# Shaping a minibinder against an archaeal PemK/MazF toxin

A lone tryptophan marks the C-terminal helix of this target, an archaeal PemK/MazF family toxin from a type II toxin-antitoxin system. The starting minibinder, 84 residues long, laid its first and third helices against the toxin, while a loop and a short acidic helix followed the toxin's strands. All structures and outcomes described here were computed, not measured.

Target sequence: MGVFKEGDIVIGKVSFADSHIFKIRPTLIIVERFTSNDFVVLYITKTSYSDEYSIPIYANDIETGHIKYIPSYVRVNKPHILPRNKLYNKVAELKEEKMKQITEVWEKYRE

Starting binder: LSIKELDRMMLREFERRLRRYRQQAALLAQQAGGPYGPAGARRASEDDDAVEDAEPSPAYASLQDFFMKVYRVRKAYRRELAQQ

In silico complex, binder last:
């Protein structure tokens, strides 16, 4: 299995409604190995919300790889704590400057 | 306490709470998926946007709030290490 790091976009099993519903979706790693086995990720959606919590990812924000929809939106108000076995394959990696933007917005939102 | 000791203690407490939350969620899923009921979690369609907007449960929201406290301590500890 590969090692996932902050800035990687990884396909993950994201659960909702107390684990009764899930989706298999791209997620952005914002904290790698927060515990010995867990990552903190932000949910990525194709849906454009008209709120302050959506950050678009364009093609020029991607360092390596690709994502299916351009733009896609990182939802800074939708963090998830996922164990390693709910993270599957890496599909892309964001540029450092984009990660800094996202991280600053996320940290500010959670103040 | 030093920032290093606080980081360690808060991480241990977070791991304890996360384990408890997951054990409770697994028990509830087992009860919902008993011998006569439907199996565990349902996969939502890719286009089901309402699922994405659902509010987290109070238990999960509490865990996320505590995570942020642990995260901020970890960040302070990492900042102190970088200055050494």
């Amino acid at each position: 299995m590969g090692v996932f790091k902050e800035g990687d976009i990884v396909i993950g099993k994201v659960s909702f409604a107390d684990s009764h519903i899930f989706k298999i979706r791209p997620t952005l790693i914002i904290v790698e190995r927060f515990t010995s086995n867990d990552f903190v990720v932000l949910y990525i959606t194709k849906t454009s919300y008209s709120d302050e919590y959506s950050i678009p990812i364009y093609a020029n924000d991607i360092e390596t790889g690709h994502i299916k929809y351009i733009p896609s939106y990182v939802r800074v108000n939708k963090p998830h704590i996922l164990p390693r076995n709910k993270l599957y394959n890496k599909v892309a990696e964001l540029k450092e400057e984009k990660m800094k933007q996202i991280t600053e917005v996320w940290e500010k939102y959670r103040e | 306490l030093s920032i290093k000791e606080l980081d360690r203690m808060m991480l241990r407490e977070f791991e304890r709470r996360l384990r408890r939350y997951r054990q409770q969620a697994a028990l509830l899923a087992q009860q919902a998926g008993g011998p006569y009921g439907p199996a565990g979690a349902r996969r939502a369609s890719e286009d089901d946007d309402a699922v994405e907007d659902a509010e987290p449960s109070p238990a999960y929201a509490s865990l996320q709030d505590f995570f942020m406290k642990v995260y901020r301590v970890r960040k302070a500890y990492r900042r102190e290490l970088a200055q050494q």

Every swap was made in the binder, and each mutant was compared with the reference, the best design up to that point.

## Around the target's Ile81

The L18Q swap in the first helix was computed to be unfavorable. Leucine had rested against the target's Ile81, whereas glutamine only grazed Ile81 and Asp38, and the salt bridge from binder Arg22 to Asp38 disappeared. A polar amide probably suited this hydrophobic spot less well.

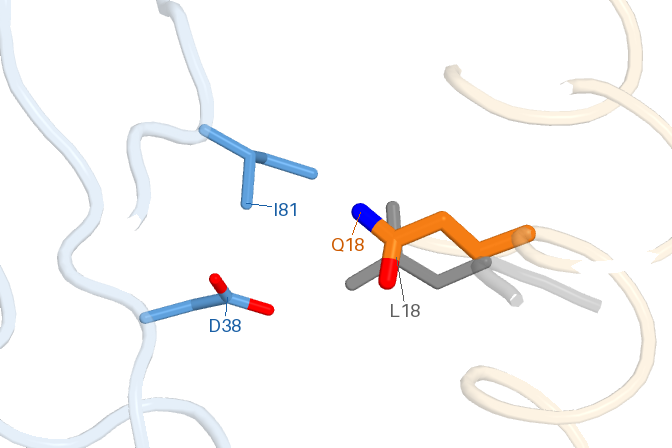
L18Q beside the target's Asp38 and Ile81, with the old side chain in gray, the new one in orange and target residues in blue. In every panel, a dashed line is a polar contact in that particular model; the discussion ignores those that don't recur across predictions.

Q64L, in the third helix, came out ahead in the prediction and became the reference. Glutamine had hydrogen-bonded to the backbone of the target's Pro79. Leucine instead nestled against Pro79 and Ile81, and binder Leu63 also reached Ile81. Covering nonpolar surface was apparently worth more than the hydrogen bond.

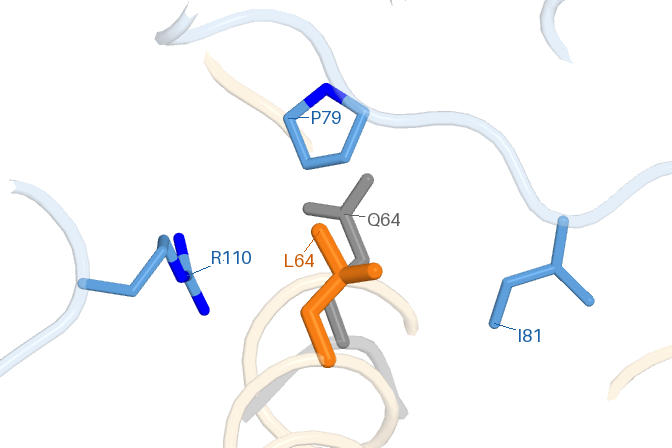
Q64L with the target's Pro79, Ile81 and Arg110.

## The target's strands and neighboring loops

A25Q, in the first helix, left the prediction essentially unchanged. Glutamine made fuller contact with the target's Asp18 than alanine had, and binder Tyr21 gained a hydrogen bond to that aspartate, but neither brought a clear benefit.

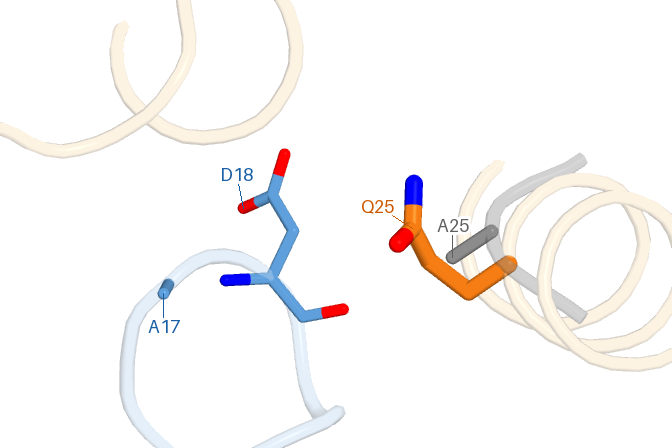
A25Q near the target's Ala17 and Asp18.

The loop swap R43E was computed to be neutral. Glutamate kept arginine's contact with the target's Phe22 and lost the one with Ile24, so neither that contact nor the positive charge seemed essential.

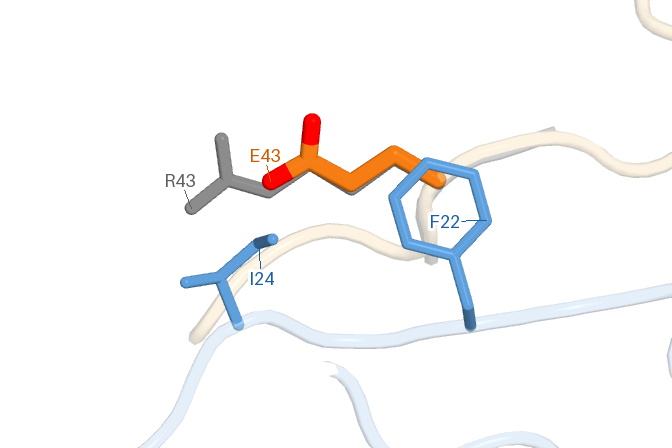
R43E beside the target's Phe22 and Ile24.

A mutant combining A25Q, R43L, S62P and K69P came out behind in the prediction. Binder Gln25 again met the target's Asp18, and Leu43 retained only Phe22. Positions 62 and 69 had no stable target contact before or after, but both lay in the third helix, where proline interrupts backbone hydrogen bonding. Distortion there could explain why binder Leu63 left Ile81 and Leu64 left Pro79, although the prolines were not tested alone.

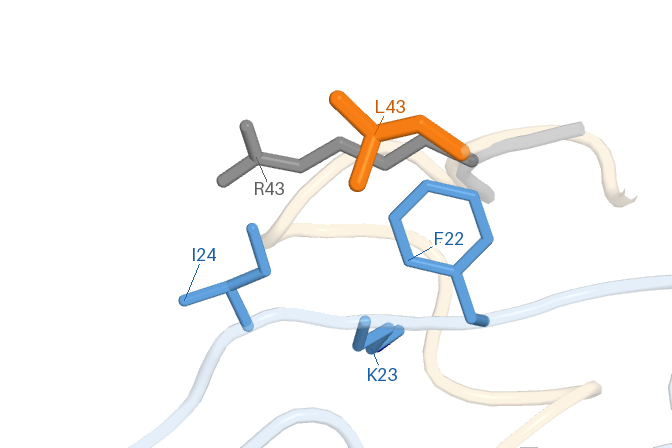
R43L with the target's Phe22, Lys23 and Ile24.

Together, F14Y, R42F, E46R and A54V were computed to be strongly unfavorable. Binder Tyr14 kept the target's Phe34 and Thr35 but lost Ile81. Phe42 touched the target's Phe22 without the backbone hydrogen bonds that Arg42 had made to His20 and Phe22. Arg46 forfeited glutamate's salt bridge to the target's Arg25, plausibly through charge repulsion, and Val54 traded a backbone hydrogen bond to Lys78 for contact with Phe16. The damage could not be assigned to any one swap.

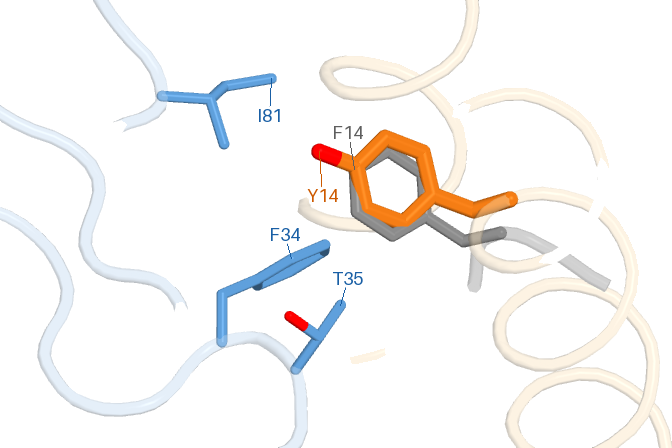
F14Y with the target's Phe34, Thr35 and Ile81.

With L28K, the prediction stayed level. Leucine at this first-helix position had no lasting target contact, and lysine merely brushed the target's His20.

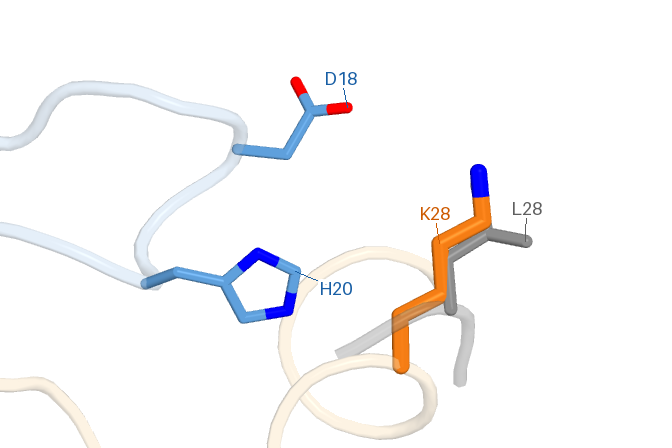
L28K near the target's Asp18 and His20.

S57R also made no appreciable computed difference. This loop position exchanged a hydrogen bond to the target's Asp18 for one to the backbone of Ala17, apparently an even trade.

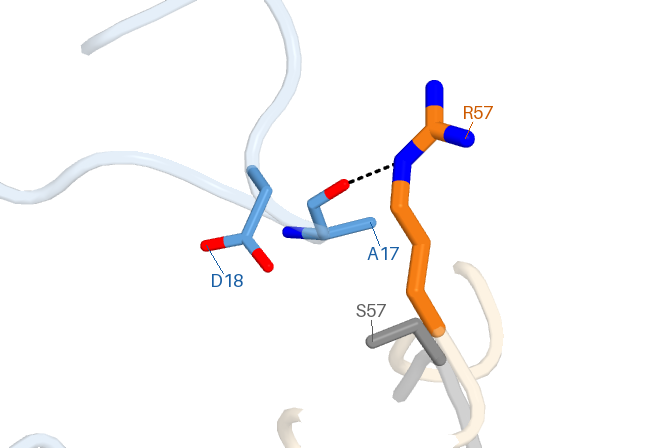
S57R beside the target's Ala17 and Asp18.

The A25S mutant came out even with the reference in the prediction. Serine, like alanine, only skimmed the target's Asp18, as might be expected of another small side chain.

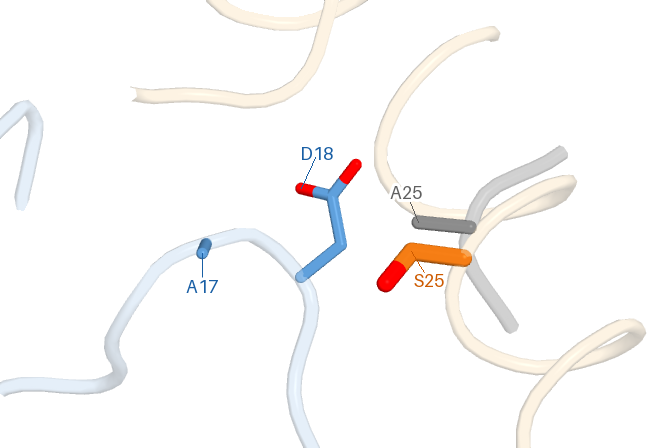
A25S near the target's Ala17 and Asp18.

The combination of F14A, Q30K, R42A and L64I was computed to be unfavorable. Binder Ala14 reached only the target's Phe34, giving up Thr35 and Ile81. Ala42 touched Phe22, but binder positions 42 and 44 lost their backbone hydrogen bonds to the target. Ile64 preserved leucine's contacts with Pro79 and Ile81, and position 30 stayed clear of the interface. The missing ring and loosened loop were the likeliest causes, though neither was isolated.

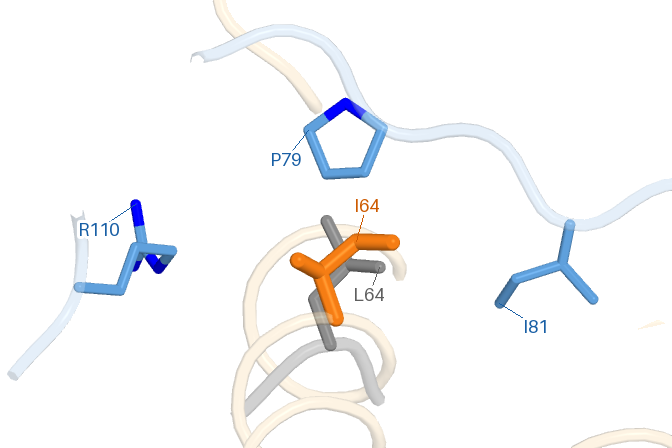
L64I with the target's Pro79, Ile81 and Arg110.

S45E was neutral in the prediction. Both serine and glutamate at this loop position had only glancing contact with the target's Lys23, and the added charge formed no salt bridge.

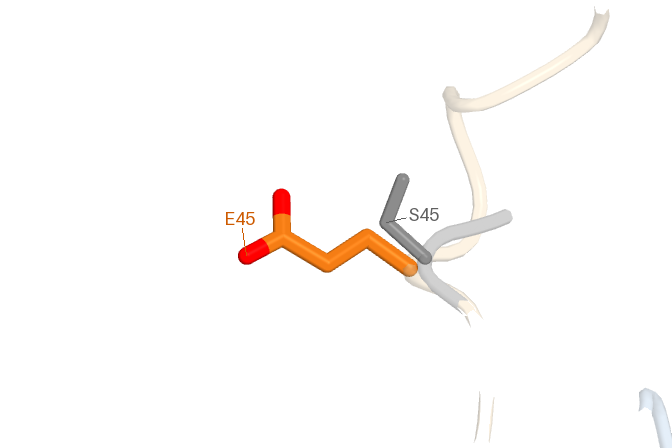
S45E, with no target residue close enough to be drawn.

Nor did D53E, in the short second helix, shift the computed outcome much. The longer acid kept both the contact with the target's Tyr49 and the salt bridge to Arg75.

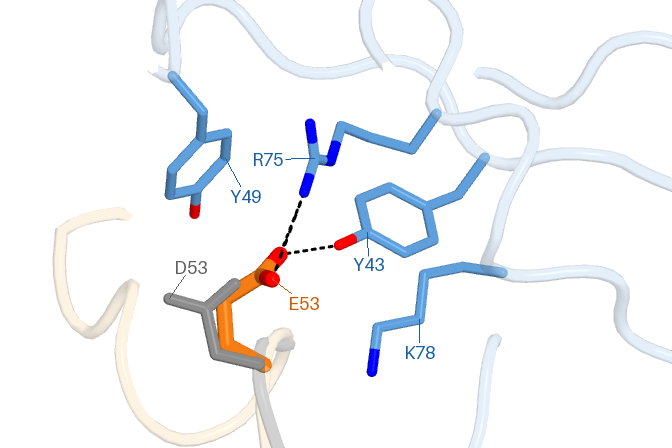
D53E among the target's Tyr43, Tyr49, Arg75 and Lys78.

## The target's Trp106 and Phe34

M68W, in the third helix, was computed to be favorable and was carried forward. Methionine had lain against the target's Trp106 and Arg110, and tryptophan extended that contact to Glu107. A broad aromatic ring probably covered this helical surface better, even though binder Leu63 and Leu64 lost touch with Ile81 and Asp53 lost its salt bridge to Arg75.

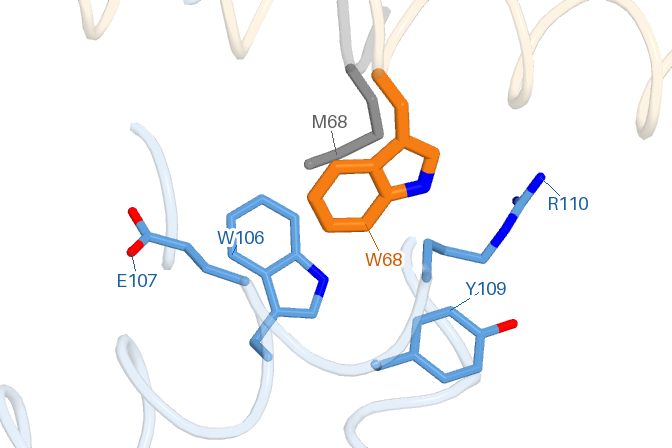
M68W with the target's Trp106, Glu107, Tyr109 and Arg110.

The W68Y swap came out level in the prediction, so tryptophan stayed. Tyrosine held the target's Trp106 and Arg110 but not Glu107. This suggested that the aromatic ring mattered more than reaching Glu107.

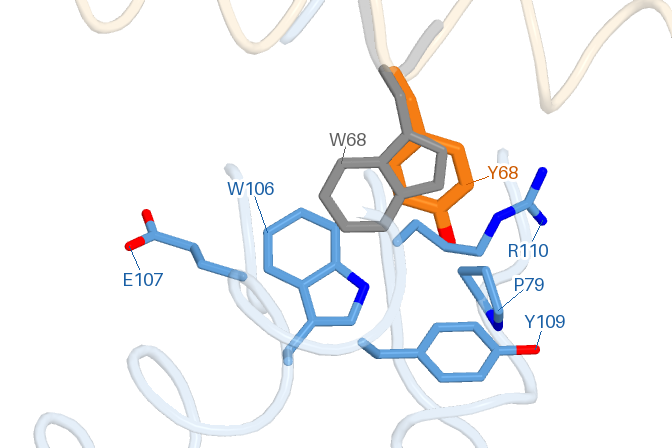
W68Y with the target's Pro79, Trp106, Glu107, Tyr109 and Arg110.

A mutant carrying D7Y, A25Q, R43E and F67M came out ahead in the prediction, and all four swaps entered the reference. Binder Tyr7 grazed the target's Phe34, where aspartate had made no stable contact. Gln25 hydrogen-bonded to Ser19, and Glu43 stayed against Phe22. Met67 kept phenylalanine's contacts with Phe34, Val40 and Trp106 and added Ile81, perhaps because a flexible chain fitted the hollow better. Binder Glu46 gained contacts with Arg25, Lys46 and Tyr69, while Leu18 slipped off Ile81. A25Q and R43E had each been neutral on an earlier reference, which pointed toward the other swaps or the combination without settling the credit.

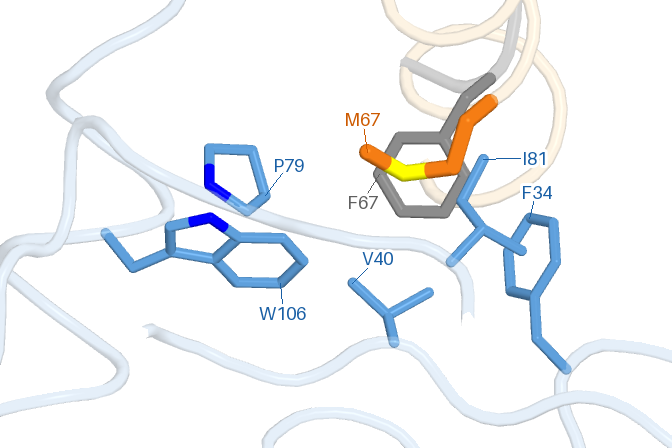
F67M among the target's Phe34, Val40, Pro79, Ile81 and Trp106.

F14W was computed to be unfavorable. Tryptophan still met the target's Phe34 and Ile81 but lost Thr35, and binder Met67 no longer reached Ile81. The larger ring may have fitted poorly between the neighboring side chains.

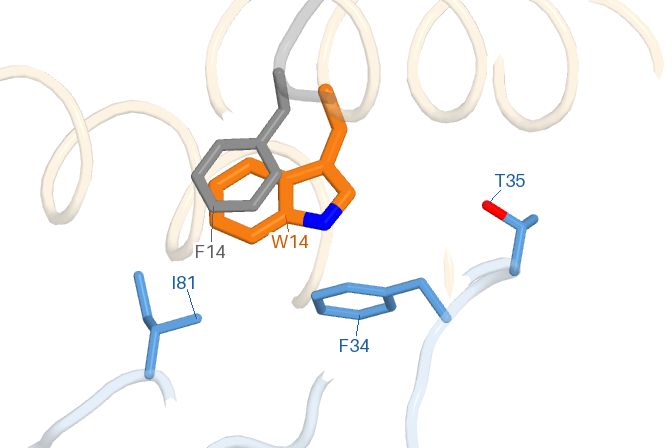
F14W with the target's Phe34, Thr35 and Ile81.

## The first helix and the binder loop

The mutant with E15K, L18D, R42E and A54E fell behind in the prediction. Binder Lys15 kept glutamate's contact with the target's Thr35, and Glu54 gained a backbone hydrogen bond to Lys78. However, the aspartate replacing binder Leu18 sat close to the like charge of the target's Asp38. Glu42 lost stable contact altogether, including the backbone bonds to His20 and Phe22, and binder Ala44 lost its bond to Phe22. Repulsion, loop displacement or both could have been responsible.

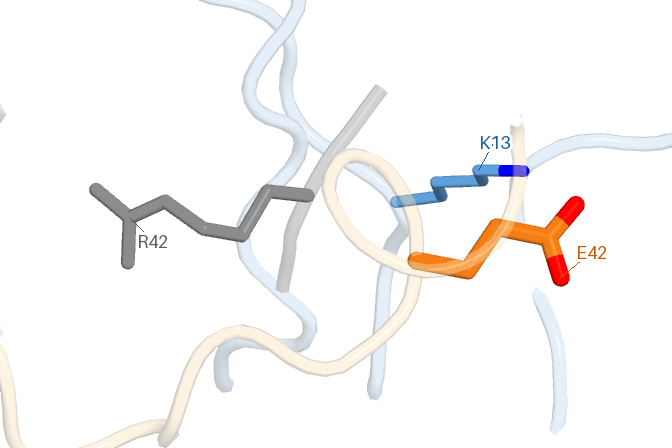
R42E near the target's Lys13, with the old binder laid onto the new pose.

E43I produced no meaningful change in the prediction. Isoleucine leaned on the target's Phe22 as glutamate had, so a hydrophobic side chain offered no evident advantage here.

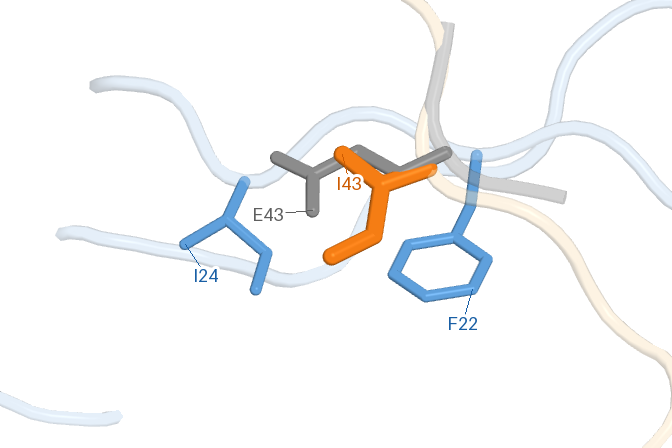
E43I beside the target's Phe22 and Ile24.

## The assembled interface

The best design carried D7Y, A25Q, R43E, Q64L, F67M and M68W. It came out far ahead of the start in the prediction, with a confidently modelled interface.

Final binder: LSIKELYRMMLREFERRLRRYRQQQALLAQQAGGPYGPAGAREASEDDDAVEDAEPSPAYASLLDFMWKVYRVRKAYRRELAQQ

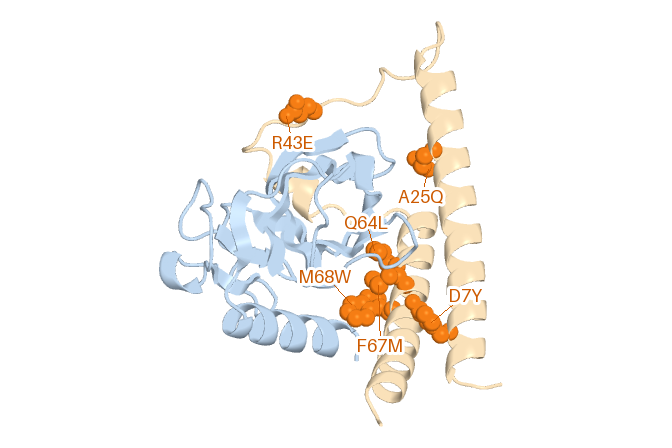
The final complex, with the target in pale blue, the binder in pale orange and side chains that differ from the start as orange spheres.

The predictions favored nonpolar coverage of the target surface running from Phe34 through Val40 and Ile81 to Trp106. On the binder, that meant phenylalanine at 14, leucine at 64 and an aromatic ring at 68, either tryptophan or tyrosine. Methionine fitted at 67, although its contribution was never isolated. Binder Tyr71 and Lys75 engaged the target's Glu107 throughout the comparison of start and final design.

The polar side of the modelled interface relied on complementary charges and backbone pairing. Binder Arg22 faced the target's Asp38, while Glu46, Asp47, Glu52 and Asp53 met its lysines and arginines. Binder Arg42 and Ala44 paired with the backbone at His20 and Phe22. Every mutant that replaced Arg42 lost that residue's pairing and fell behind, though always with other swaps present. Binder positions 25, 28, 43, 45 and 57 tolerated the single swaps tried.

The predictions argued against resizing the ring at binder position 14 or placing a polar residue at 18. More tentatively, they disfavored replacing Arg42, reversing the charge at 46 and putting prolines in the third helix.